Target, a bacterial nucleoside 2-deoxyribosyltransferase: MDATPRIYMAGPLGFSEAGRHFYHAVLVPFVTSLGYEVLDPWALTDSRKIETVQRLPYGPEKREAWRKLNREMGATNRAAIDRAHGVVAILDGTDVDSGTAAEIGYAFARGKLIVGYRGDVRLSADNEGSTVNLQVEFFIRESGGTIVSRYEDLGPSLRHLRATAP

Starting nanobody: EVQLVESGGGLVQAGGSLRLSCAASGFTFSSADMDWYRQAPGKQRVVVASIGSDGSILYSNSVKGRFTISRDNAKNTVYLQMNSLKPEDTAVYYCAADYRPRRHDFVFYWGQGTQVTVSS

The site spans a helical patch around target Asp82 and Arg83, the neighboring His85, and a strand near the target's C-terminus. The nanobody's CDR1 and CDR2 face the helix, while CDR3 covers target His85 and pairs with the strand. All structures and binding effects described here are computed, not measured. Numbering runs sequentially along each chain, and residues belong to the nanobody unless marked as the target's. The baseline is the best design so far.

What does Asp33Glu in CDR1 do to the starting design?

Result: The mutant ranks worse. Asp33 rests against target Arg83 and forms a salt bridge with it, whereas glutamate only grazes target Asp82 and Arg83. The charge is unchanged, so the extra length probably misplaces the carboxylate.

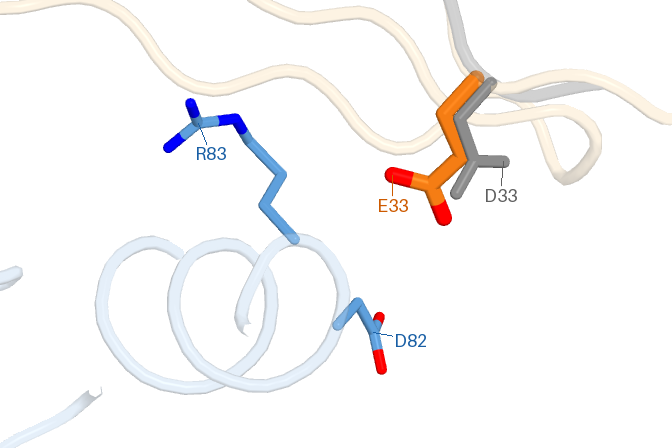
Asp33Glu beside target Asp82 and Arg83, with the old side chain gray, the new one orange and target residues blue. Each close-up shows one of several predicted models, with close polar atoms joined by dashes; the text follows the consensus of the predictions, so the two can differ.

How does Gly52Tyr + Phe108Leu fare?

Result: It is a far poorer predicted binder, with no reliable placement on the target. Gly52 in CDR2 lies near target Arg83, and Phe108 in CDR3 packs against target Ala3 and His85. Crowding at 52 or the lost ring at 108 could be responsible.

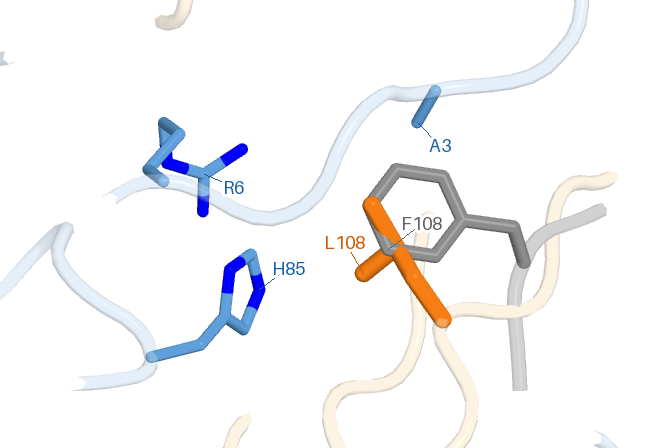
Phe108Leu with target Ala3, Arg6 and His85.

What follows from Ile57Tyr in CDR2?

Result: This mutation is predicted to destabilize the complex. Either side chain merely brushes target Ala79, so the contacts do not explain the loss.

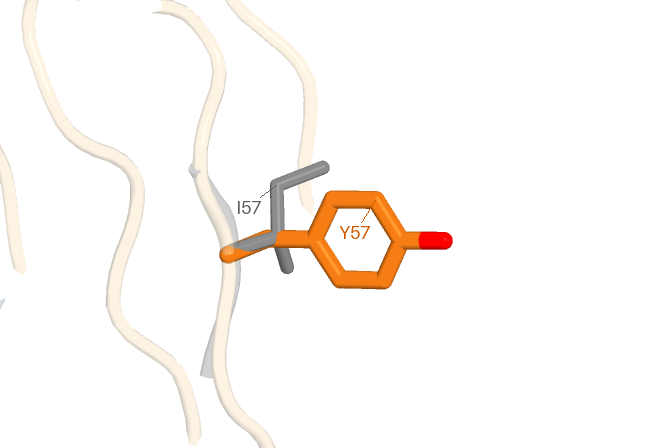
Ile57Tyr, with no target residue close enough to draw.

Where does Asp54Glu + Tyr109Lys rank?

Result: About level with the baseline, so neither mutation is kept. In CDR2, position 54 trades a salt bridge with target Arg110 for one with target Arg83 and now packs against target Asp82. In CDR3, lysine lies against target Pro166, as tyrosine does. The mutations may each be neutral or may offset each other.

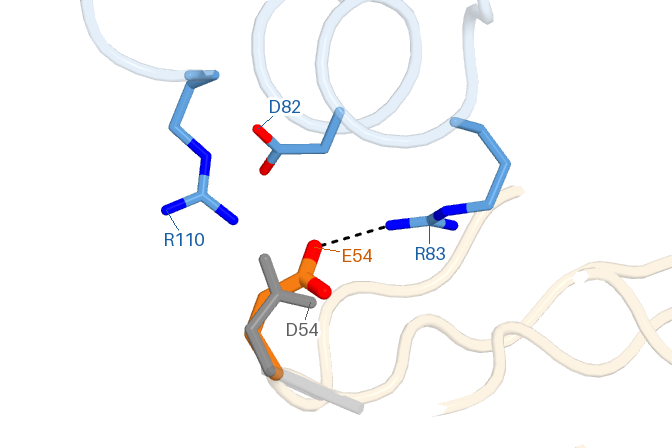
Asp54Glu with target Asp82, Arg83 and Arg110.

What is the effect of Asp98Tyr in CDR3?

Result: The mutant ranks far worse. Asp98 hydrogen-bonds to target His85, while the tyrosine version has no dependable bound arrangement. A small acid probably fits this polar spot better than a bulky, neutral ring.

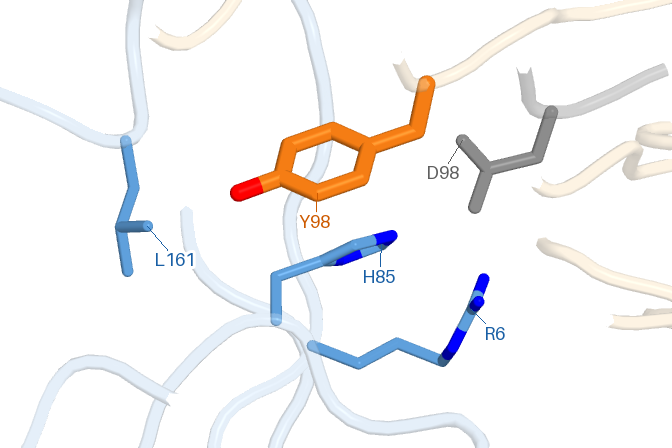
Asp98Tyr with target Arg6, His85 and Leu161.

How does CDR3 respond to Phe106Tyr + Phe108Ala?

Result: The pair makes a poorer predicted binder. Phe106 nestles among target Pro5, His85, Arg162 and Ala163, and its backbone hydrogen-bonds to that of target Arg162 and Thr164. Tyr106 retains only the packing against target His85, which Ala108 no longer reaches. Both positions lose contacts, so neither can be singled out.

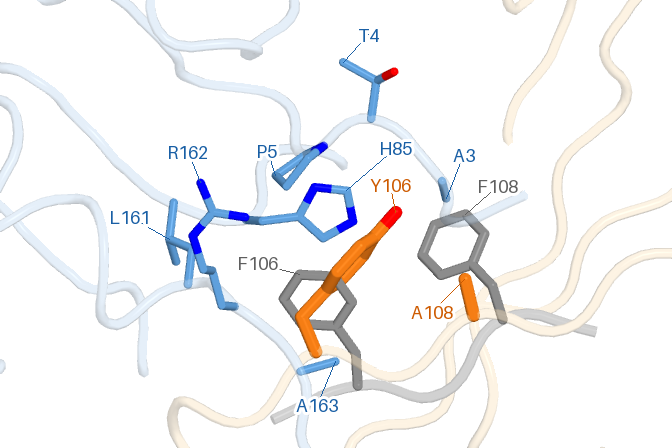
Phe106Tyr + Phe108Ala amid target residues including Ala3, Pro5, His85 and Arg162.

What about Ser56Asn in CDR2?

Result: The ranking is essentially unchanged, and serine stays. Ser56 touches target Asp82 and hydrogen-bonds to target Arg83. Asparagine bonds to target Asp82 instead and reaches target Ala79, while Asp33 loses its packing against target Arg83. The exchanges seem to balance.

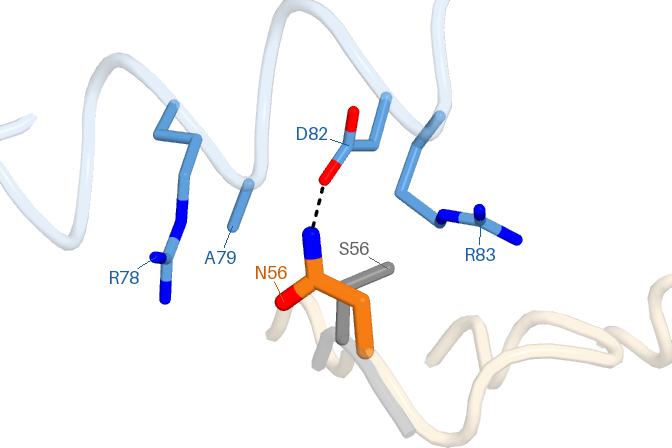
Ser56Asn with target Arg78, Ala79, Asp82 and Arg83.

How does Ser56Arg + Phe106Thr compare with the baseline?

Result: It is predicted to destabilize the complex greatly, and its binding geometry is uncertain. Arginine may be repelled by target Arg83, and threonine lacks the ring that meets target His85, but their effects cannot be separated here.

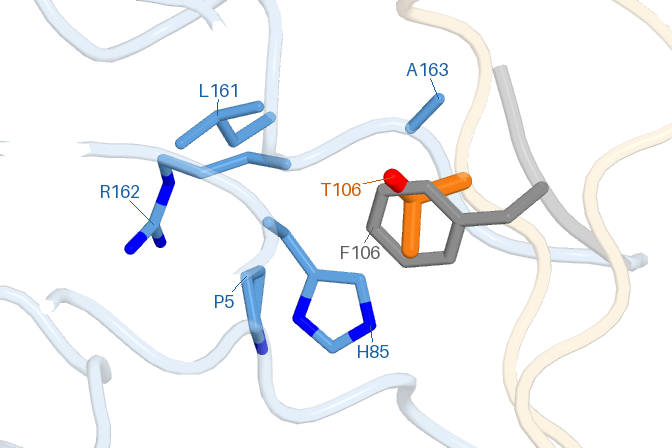
Phe106Thr with target Pro5, His85, Leu161, Arg162 and Ala163.

What happens with Arg100Tyr in CDR3?

Result: The mutant is a much poorer predicted binder and cannot be placed with confidence. Arg100 sits near the like charge of target Lys112, but also hydrogen-bonds to the backbone of target Ala84. Losing that flexible donor, or accommodating a ring, apparently outweighs any relief from repulsion.

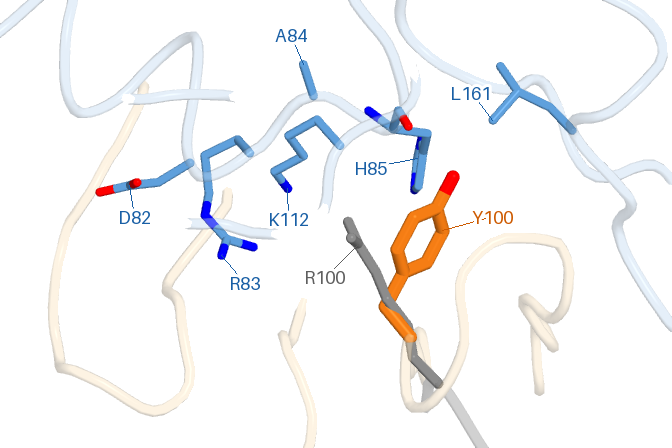
Arg100Tyr laid onto the baseline's pose, near target Arg83, Ala84, His85 and Lys112.

Where does Phe106Asn land?

Result: It ranks far worse, with no trustworthy bound structure. This single mutation shows that the side chain at 106 matters. A small amide presumably cannot replace the ring's packing around target Pro5 and His85, which may also hold the backbone against the target strand.

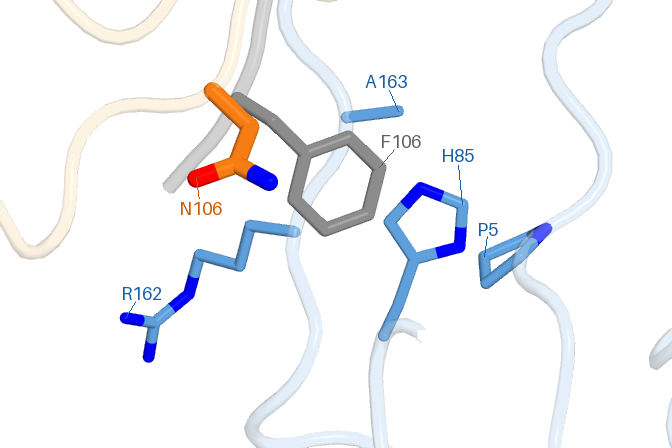
Phe106Asn laid onto the baseline's pose, with target Pro5, His85, Arg162 and Ala163.

What does Asp54Glu do alone?

Result: It gives a far better predicted binder and becomes the baseline. Glutamate keeps the salt bridge to target Arg110 and adds one to target Arg83, while Arg100 gains packing and a hydrogen bond with target His85. The longer acid seems to span the arginines, despite lying against the like-charged target Asp82. By comparison, Tyr109Lys appears to cancel this benefit in the earlier double mutant.

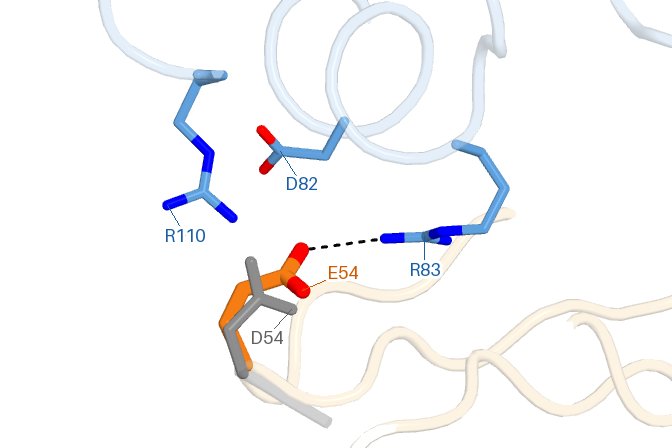
Asp54Glu among target Asp82, Arg83 and Arg110.

With Glu54 in place, how does Arg103Gln in CDR3 fare?

Result: It ranks worse. Arg103 hydrogen-bonds to the backbone of target Glu142 and Ser143, whereas glutamine only rests against target Gly111. The shorter side chain probably cannot reach those backbone groups.

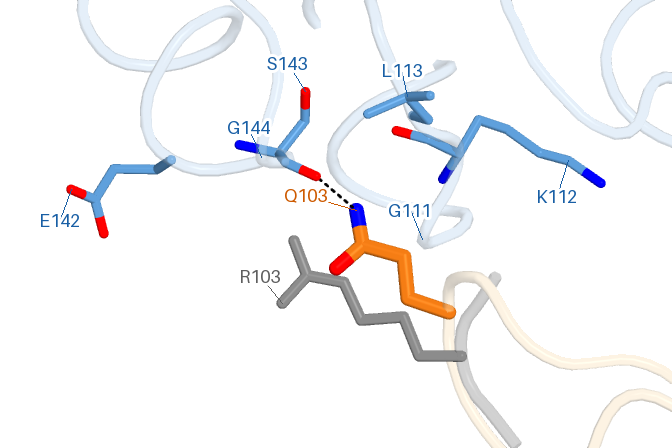
Arg103Gln near target Gly111, Glu142 and Ser143.

What comes of Ser56Trp + His104Tyr?

Result: The pair is predicted to stabilize the complex and joins Glu54 in the baseline. Trp56 gives up serine's hydrogen bonding to target Arg83 but spreads across target Ala79, Asp82 and Arg83. In CDR3, Tyr104 preserves histidine's contacts with target Leu113, Ser143 and Arg162 and adds packing against target His160 and Leu161.

Target Arg83 also changes partners, leaving Asp33 for Asp35, Tyr37 and Val47, while Asp35 releases target Arg6. Broader aromatic packing plausibly helps, though neither mutation can be credited alone.

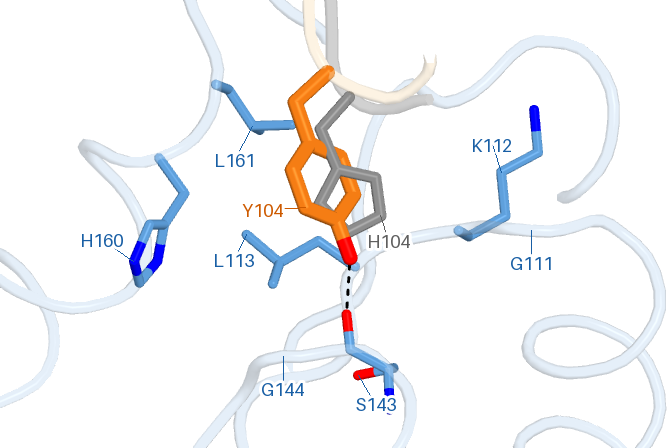
His104Tyr near target Leu113, Ser143, His160 and Leu161.

What does Arg103Gln do on this baseline?

Result: The mutant ranks about the same, and arginine is retained. Arg103 now only skims target Gly111, Glu142 and Ser143, so there is probably less to lose than before. Glutamine gains a hydrogen bond to the backbone of target Gly111, while Tyr104 loses its packing against target His160 and Phe108 its backbone bond to target Thr164. A mutation's cost can depend on its background.

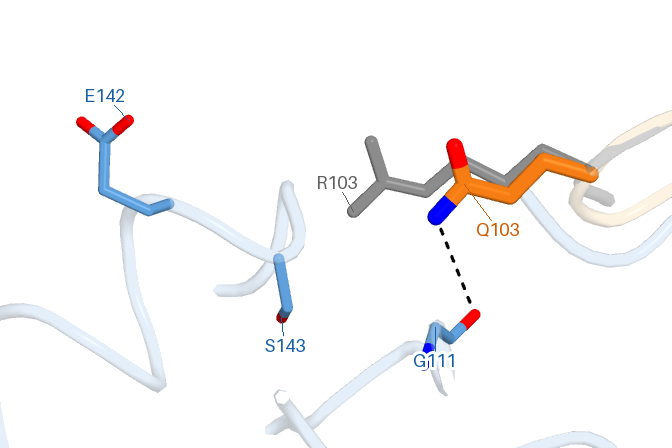
Arg103Gln with target Gly111, Glu142 and Ser143.

How does Tyr104Glu affect the complex?

Result: It is predicted to be strongly destabilizing. Of tyrosine's contacts, glutamate keeps only that with target His160. Backbone bonds from positions 104 and 106 to target Arg162, and from 108 to target Thr164, disappear. A charged side chain likely suits target Leu113 and Leu161 poorly, loosening CDR3 along the strand.

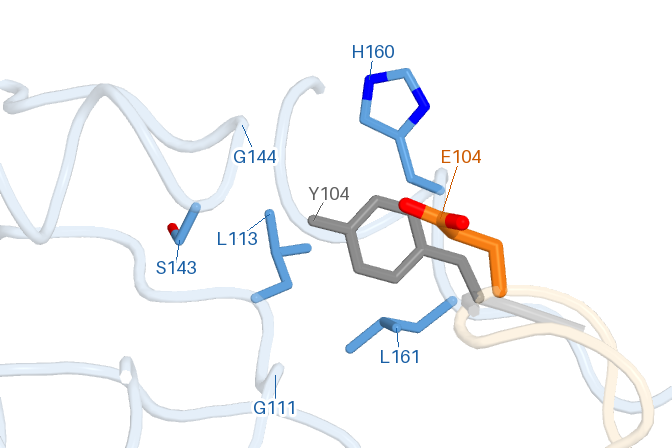
Tyr104Glu near target Leu113, Ser143, His160 and Leu161.

What is the outcome of Trp56Gln + Arg103Thr?

Result: The mutant ranks far worse, and its position on the target is unresolved. Trp56 covers the target helix while Arg103 makes little contact, so losing tryptophan is the likelier cause, although threonine may contribute.

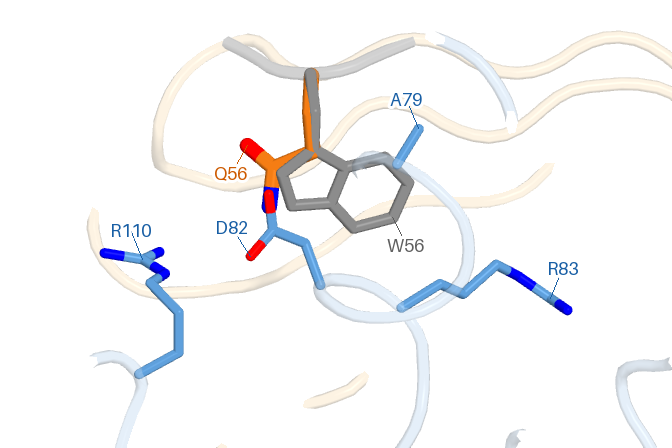
Trp56Gln laid onto the baseline's pose, with target Ala79, Asp82, Arg83 and Arg110.

The best design, Asp54Glu + Ser56Trp + His104Tyr, is a far better predicted binder than the start and has a confidently modelled interface: EVQLVESGGGLVQAGGSLRLSCAASGFTFSSADMDWYRQAPGKQRVVVASIGSEGWILYSNSVKGRFTISRDNAKNTVYLQMNSLKPEDTAVYYCAADYRPRRYDFVFYWGQGTQVTVSS

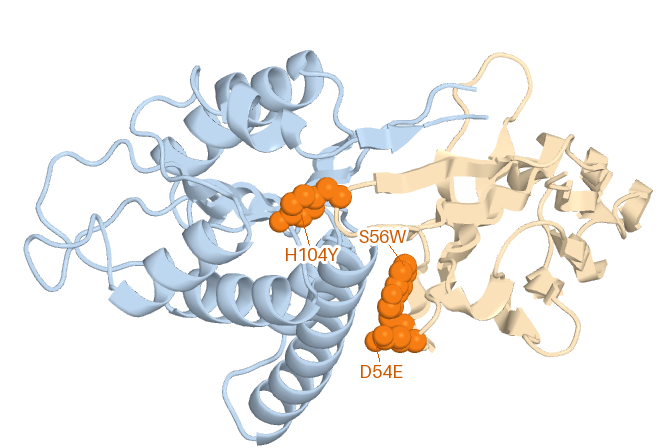
The final complex, with the target pale blue, the nanobody pale orange and the mutated side chains as orange spheres.

For this target, the predictions favor a CDR3 that pairs its backbone with target Arg162 and Thr164 and supports that pairing with aromatic rings: Tyr104 against target Leu113 and Leu161, and Phe106 and Phe108 around target His85. Nearby, they favor a small acid at 98 for target Arg6 and His85, and arginine at 100 to bond with the target backbone. In CDR2 they favor glutamate at 54, within reach of target Arg110, and, at least alongside Tyr104, tryptophan at 56 over the target helix. Asp35 and Tyr37 give target Arg83 polar partners.

The predictions argue against tyrosine at 98 or 100, an acid at 104, and small polar residues at 106. Glutamate at 33 and tyrosine at 57 are also disfavored, as is lysine at 109 when Glu54 is present.